# Side-chain replacements in a minibinder against a Planctomycetales ferritin/DPS domain protein

The target, a ferritin/DPS domain-containing protein from Planctomycetales: MSSADTINVLNRLVGIHNRSLPVYLTYASPAWERGDEAAREVLANISTDHTETVDRLAAMIVENGGTVDNGKFPIYYTGYHDLSFDFLLVRMILEQKQDITTIEQSITQLELSPLAKAAAQEALGAAKGHLESLEELKQASAS

The starting 65-residue minibinder: SLPFVIMYIRIDKAAEIAYLEILRILGLYRRGKISEEEARRRIEEVLEELKKIIEREVRKAIENA

Predicted complex (target, then binder):
């Protein structure tokens, strides 16, 4: 795998971490109601973890001579501001499962890039923990 | 250098969020949900928060370079 291929995979991982729905909702909080402090804390923790992951990936991209590609938020996120947190939580869980699959595929593409593979494996572990946090939050809101 | 790359990443993200917030506020105005005065006030808040983020991230990048 060339340095360019490694950079492309790392930038895919940057994009899914920097342009995810939890990150968007932390900044552009929708009109969710009082009693949602646990939800805000979960999203803030996910966003903080994503920032740390992106910093590590950016360092690797620069070390490999690449340019960081920050990606873009989907424009349809602007349509989510009037929706209930329960709906948004379902969407976040679905997107998180898709992101886990993408990270797993990225790891298979990094077999010959040990440091990048290790960073992707760390990101996978974090992503699985974030999925668990979102699912626990959904279960609590259902009761 | 890495500090300035990190600065760019964070400012670029904050700027896009500010842009999307402005689009949302304008949508509320066009749908009659808020007044022109309220839309202007909210947009000013979005821009002031973006300015604070930019100043902080530039300062961090300079200090870490």
């Amino acid at each position: 795998m060339s340095s360019a291929d490694t950079i492309n995979v790392l930038n895919r991982l940057v994009g899914i971490h920097n342009r995810s729905l939890p990150v968007y909702l932390t900044y552009a909080s929708p009109a969710w109601e009082r009693g949602d402090e646990a939800a805000r804390e979960v999203l803030a923790n996910i966003s903080t973890d994503h920032t740390e992951t992106v910093d590590r990936l950016a360092a690797m991209i620069v070390e490999n001579g690449g340019t960081v590609d920050n990606g873009k938020f989907p424009i349809y996120y602007t349509g989510y501001h009037d929706l209930s947190f329960d709906f948004l939580l379902v969407r976040m869980i679905l997107e998180q499962k898709q992101d886990i699959t993408t990270i797993e595929q990225s790891i298979t593409q990094l077999e010959l890039s040990p440091l990048a593979k290790a960073a992707a494996q760390e990101a996978l572990g974090a992503a699985k923990g974030h999925l668990e946090s979102l699912e626990e939050l959904k279960q609590a809101s259902a009761s | 250098s890495l500090p300035f790359v990190i600065m760019y990443i964070r400012i670029d993200k904050a700027a896009e969020i500010a842009y999307l917030e402005i689009l949302r506020i304008l949508g509320l105005y066009r749908r009659g949900k808020i007044s022109e005065e309220e839309a202007r006030r909210r947009i000013e808040e979005v821009l002031e928060e973006l300015k604070k983020i930019i100043e902080r991230e530039v300062r961090k990048a300079i200090e870490n370079a």

The binder lays its first helix across several target helices and the loop running from V68 to P74. The target offers nonpolar surface at V23, Y24, Y27 and F73, with charges at R19, D55 and D82. All structures and binding effects here are computed and would need checking by experiment. Each step modifies the baseline, the best design so far.

## Step 1: E21R and L23I

Once E21R and L23I are made, the binder is predicted to grip about as tightly as the starting design, which remains the baseline. Binder residue 21 rests against target A28 with either charge, and L23 only grazes target I75, so isoleucine has little contact to lose.

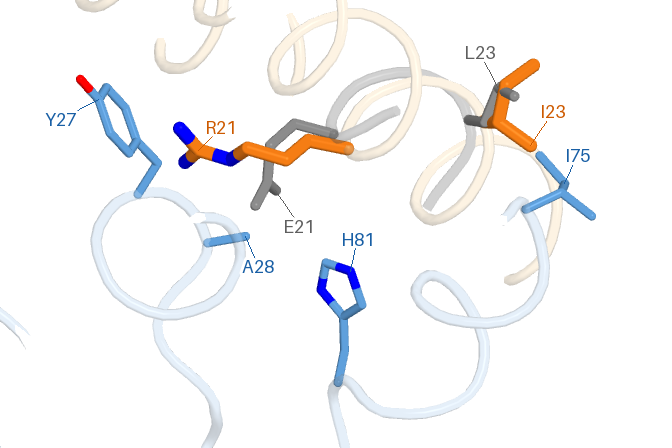
E21R and L23I near target A28 and I75, with old side chains gray, new ones orange and target residues blue. In every panel, a dashed line is a polar contact in that particular model; the text follows the consensus of the predictions, so the two can differ.

## Step 2: D12Q and E16V

With D12Q and E16V, modelled binding drops. Both binder acids give up salt bridges to target R19. Glutamine keeps the hydrogen bond to target N70, while valine touches target R19 and F73 but cannot hydrogen-bond to the F73 backbone as glutamate does.

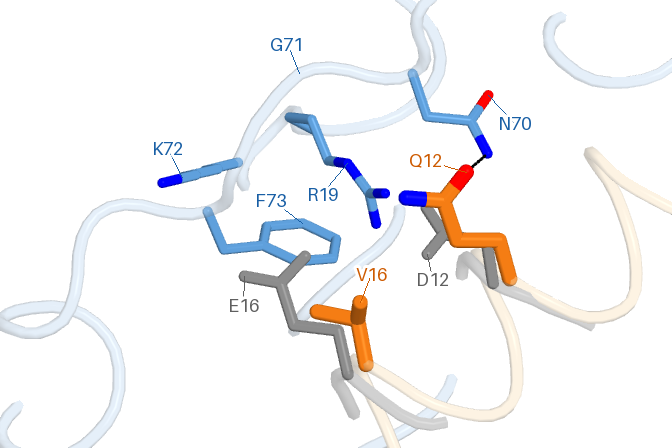
D12Q and E16V beside target R19, N70, K72 and F73.

## Step 3: E16L

One would expect the E16L variant to bind more weakly than the baseline. Leucine can reproduce neither the salt bridge to target R19 nor the bond to the target backbone. That may be the cost, but the variant cannot be placed reliably enough to read its contacts.

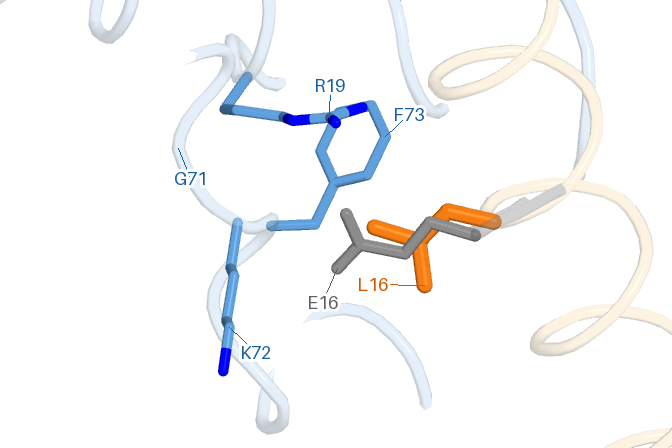
E16L with target R19, G71, K72 and F73.

## Step 4: K13R and I17K

The K13R, I17K variant has lower predicted affinity than the baseline. Arginine trades contact with target Y27 and F73 for contact with N18 and a hydrogen bond to T51. Binder K17 bonds to the target V23 backbone but brings a charge against target Y27 and F73, a plausible penalty that this pair cannot isolate.

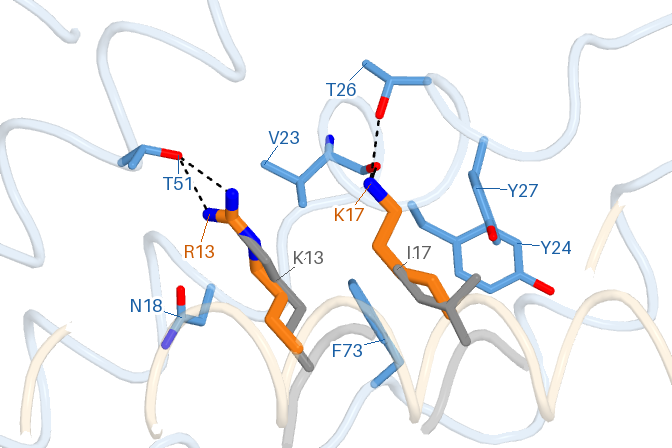
K13R and I17K among target N18, V23, Y27, T51 and F73.

## Step 5: D12Q

Once D12Q is made alone, the predicted grip stays about the same, and the baseline stands. Glutamine loses the salt bridge to target R19 but still hydrogen-bonds to target N70. This points to E16V as the likelier source of the drop in step 2.

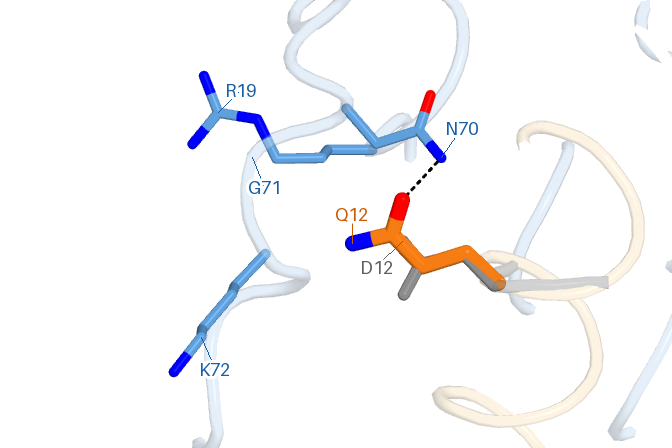
D12Q beside target R19 and N70.

## Step 6: E16K

With E16K, computed binding holds steady. Lysine exchanges glutamate's contacts for a hydrogen bond to the target G71 backbone. Binder D12 also loses its bridge to target R19, while binder I53 reaches target Y27. Since a reversed charge is tolerated and leucine is not, polarity seems to matter more here than charge.

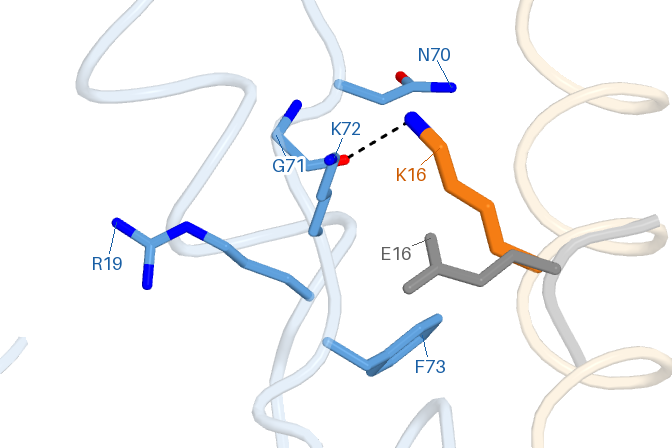
E16K with target R19, G71, K72 and F73.

## Step 7: L2E and R24E

One would expect L2E with R24E to weaken binding. Binder residue 2 touches target A59 either way. Binder E24 still lies against target H81, but loses arginine's hydrogen bond to it and sits close to target D82. Repulsion between the acids is a reasonable inference, though L2E may contribute.

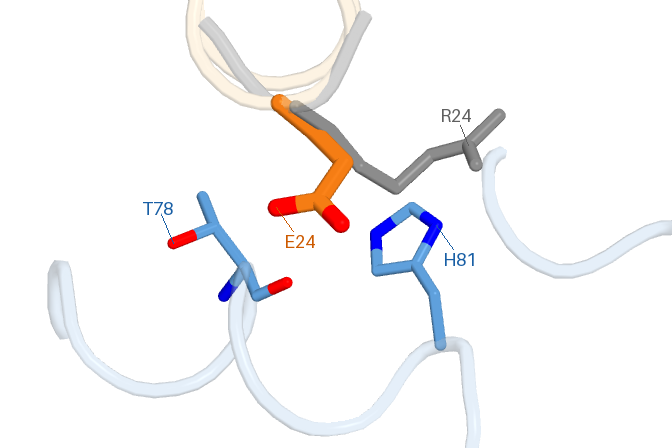
R24E near target T78 and H81.

## Step 8: R24Y

For R24Y, predicted affinity is higher, and this variant becomes the baseline. Where arginine hydrogen-bonds to target H81, tyrosine lies against both H81 and D82 and hydrogen-bonds to D82. A ring tipped with a hydroxyl appears to suit this patch. Elsewhere, binder I17 gains contact with the target's own Y24, and binder I53 with target Y27.

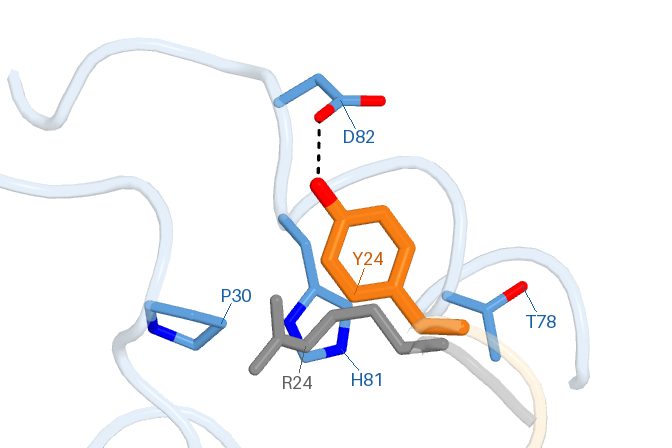
R24Y with target P30, T78, H81 and D82.

## Step 9: R10H and K13R

With R10H and K13R, modelled binding rises, and both are carried forward. Histidine replaces the salt bridge to target D55 with a hydrogen bond and touches target T51. Binder R13 leaves target Y27 but adds hydrogen bonds to target N18 and T51, as its branched, donor-rich tip allows. K13R also appears in the weaker pair of step 4, so its partner seems to matter, and neither replacement earns sole credit.

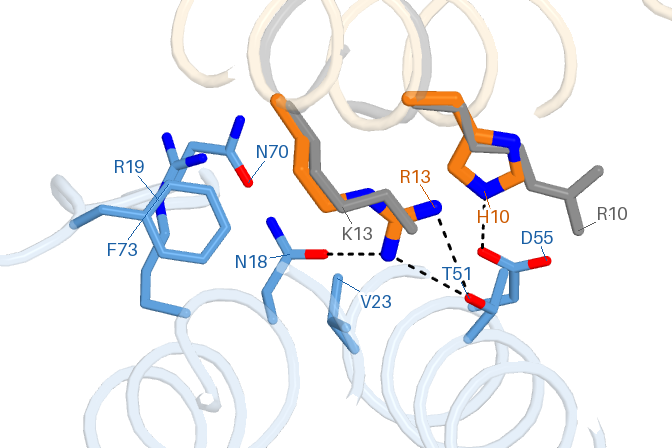
R10H and K13R among target N18, V23, T51, D55 and F73.

## Step 10: R13L and E16Q

Once R13L and E16Q are made, the binder is expected to hold on more loosely. Leucine keeps arginine's packing but forfeits its hydrogen bonds to target N18 and T51. Glutamine bonds to the target backbone at G71 and F73 but lacks the salt bridge to R19. Either loss could be responsible.

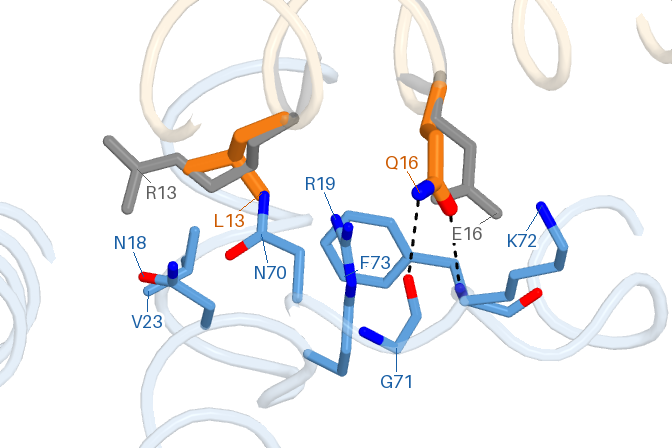
R13L and E16Q with target N18, R19, G71 and F73.

## Step 11: E16T and E21D

One would expect the E16T, E21D variant to bind about as tightly as the baseline, so neither is kept. Threonine hydrogen-bonds to target R19 and stays against F73, perhaps covering for the lost salt bridge. Binder D21 touches target A28 just as glutamate does.

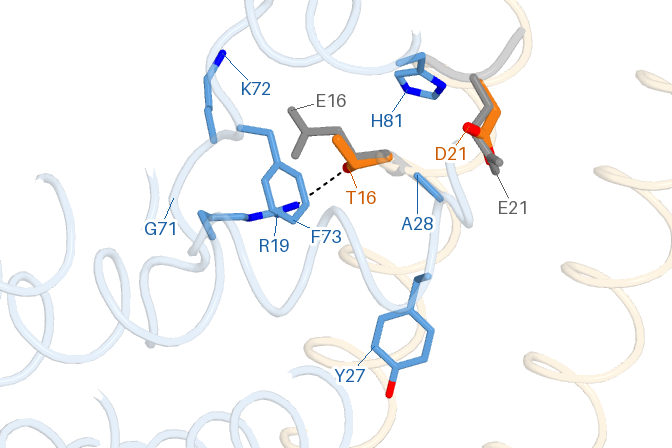
E16T and E21D near target R19, A28 and F73.

## Step 12: E16D

The E16D variant has higher computed affinity and becomes the baseline. Aspartate keeps the salt bridge to target R19 and both the packing and backbone bond at F73, while letting go of K72. Binder L20 gains contact with target I75. The shorter acid may hold the same polar partners with less flexibility to lose, though the contacts alone do not settle this.

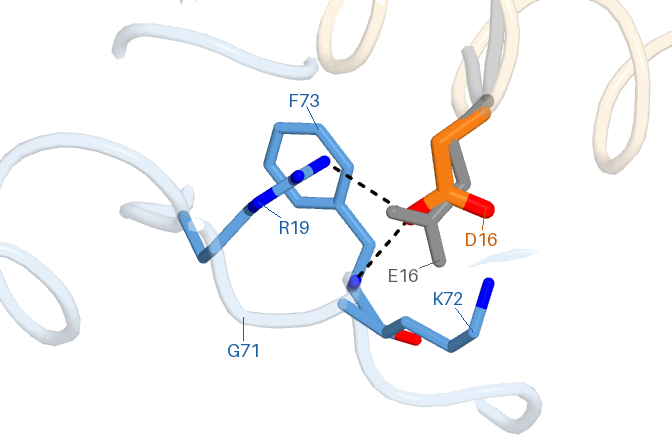
E16D beside target R19, K72 and F73.

## Step 13: L23M

Once L23M is made, the predicted grip is essentially unchanged, and leucine stays. It only brushes target I75 and T78, and methionine finds no lasting partner, consistent with a position at the edge of the interface.

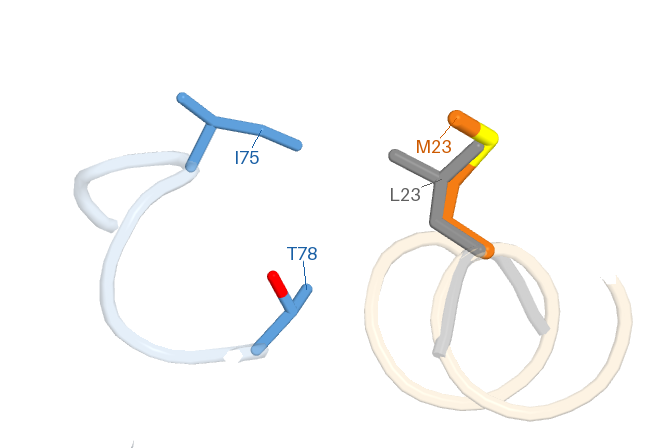
L23M near target I75 and T78.

## Step 14: R13M and Y24F

With R13M and Y24F, modelled binding drops sharply. Both new side chains still fit against the target, but methionine loses the hydrogen bonds to target N18 and T51, and phenylalanine the one to target D82. The salt bridge from binder R31 to D82 goes too. Packing alone seems insufficient, although the cost cannot be divided between the two replacements.

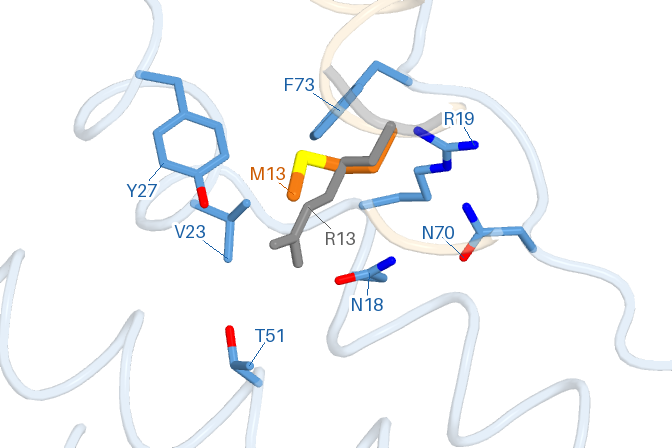
R13M among target N18, V23, Y27, T51 and F73.

## Step 15: R13S and I17A

One would expect R13S with I17A to bind about as well as the baseline, which is retained. Serine loses target T51 but hydrogen-bonds to target N18 and N70, and alanine still touches target Y24, Y27 and F73. New contacts from binder A14 to target Y27 and binder E21 to target H81 may offset the lost bulk.

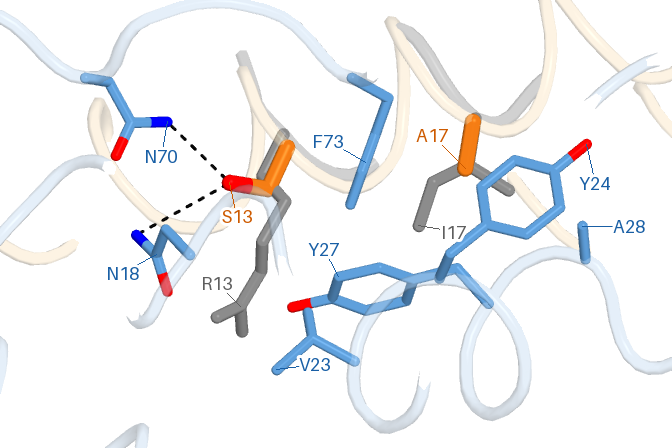
R13S and I17A with target N18, Y24, Y27, N70 and F73.

## Step 16: D12A and R13S

For D12A with R13S, predicted affinity is far lower than the baseline's. Serine again bonds to target N18 and N70, without arginine's packing. Alanine loses both the salt bridge to target R19 and the hydrogen bond to N70. The contrast with step 15 casts suspicion on D12A, but serine may be tolerable only alongside I17A.

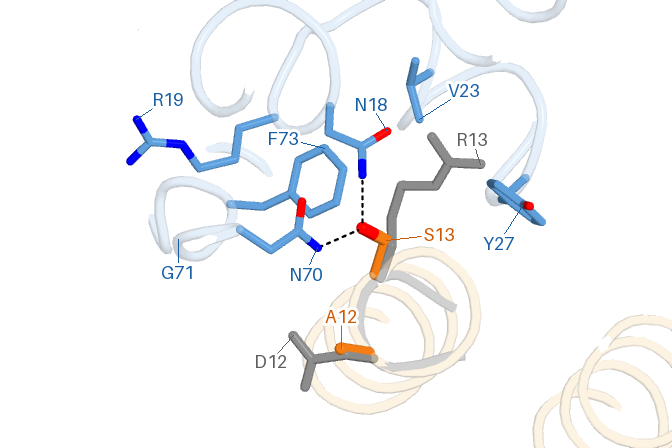
D12A and R13S near target N18, R19 and N70.

## The resulting design

The best design comes from step 12. It carries R10H, K13R, E16D and R24Y and is predicted to bind far better than the start.

Its sequence: SLPFVIMYIHIDRAADIAYLEILYILGLYRRGKISEEEARRRIEEVLEELKKIIEREVRKAIENA

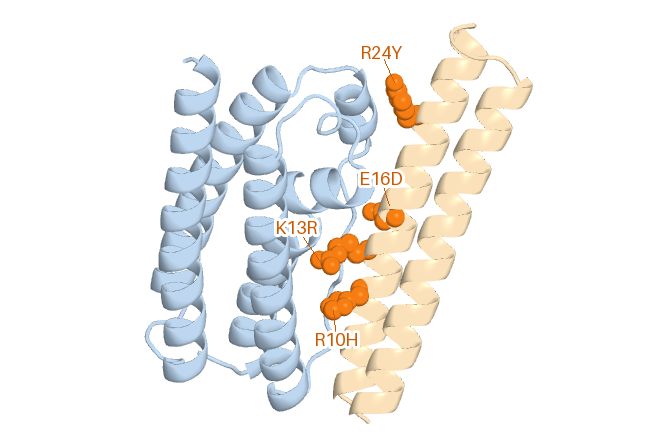
The whole final complex, with the target pale blue, the binder pale orange and side chains that differ from the start as orange spheres.

## What this target wants from a binder

The predictions favor a helix with nonpolar contacts flanked by well-placed polar groups. Binder I17 and L20 cover the target surface around Y24, Y27, F73 and I75. Beside them, aspartate does best at binder position 16, engaging target R19 and the F73 backbone, while position 12 accepts aspartate or glutamine, both bonding to target N70. Binder H10 and R13 are favored as a pair facing target D55, T51 and N18. Farther along, tyrosine at binder position 24 meets target H81 and D82, with binder R31 supplying a salt bridge to D82.

The predictions argue against leucine or valine at binder position 16. Less firmly, because the evidence comes from paired replacements, they disfavor stripping hydrogen-bonding groups from positions 12, 13 and 24, placing lysine at 17, or putting an acid at 24. Binder positions 21 and 23 appear to tolerate the replacements tried.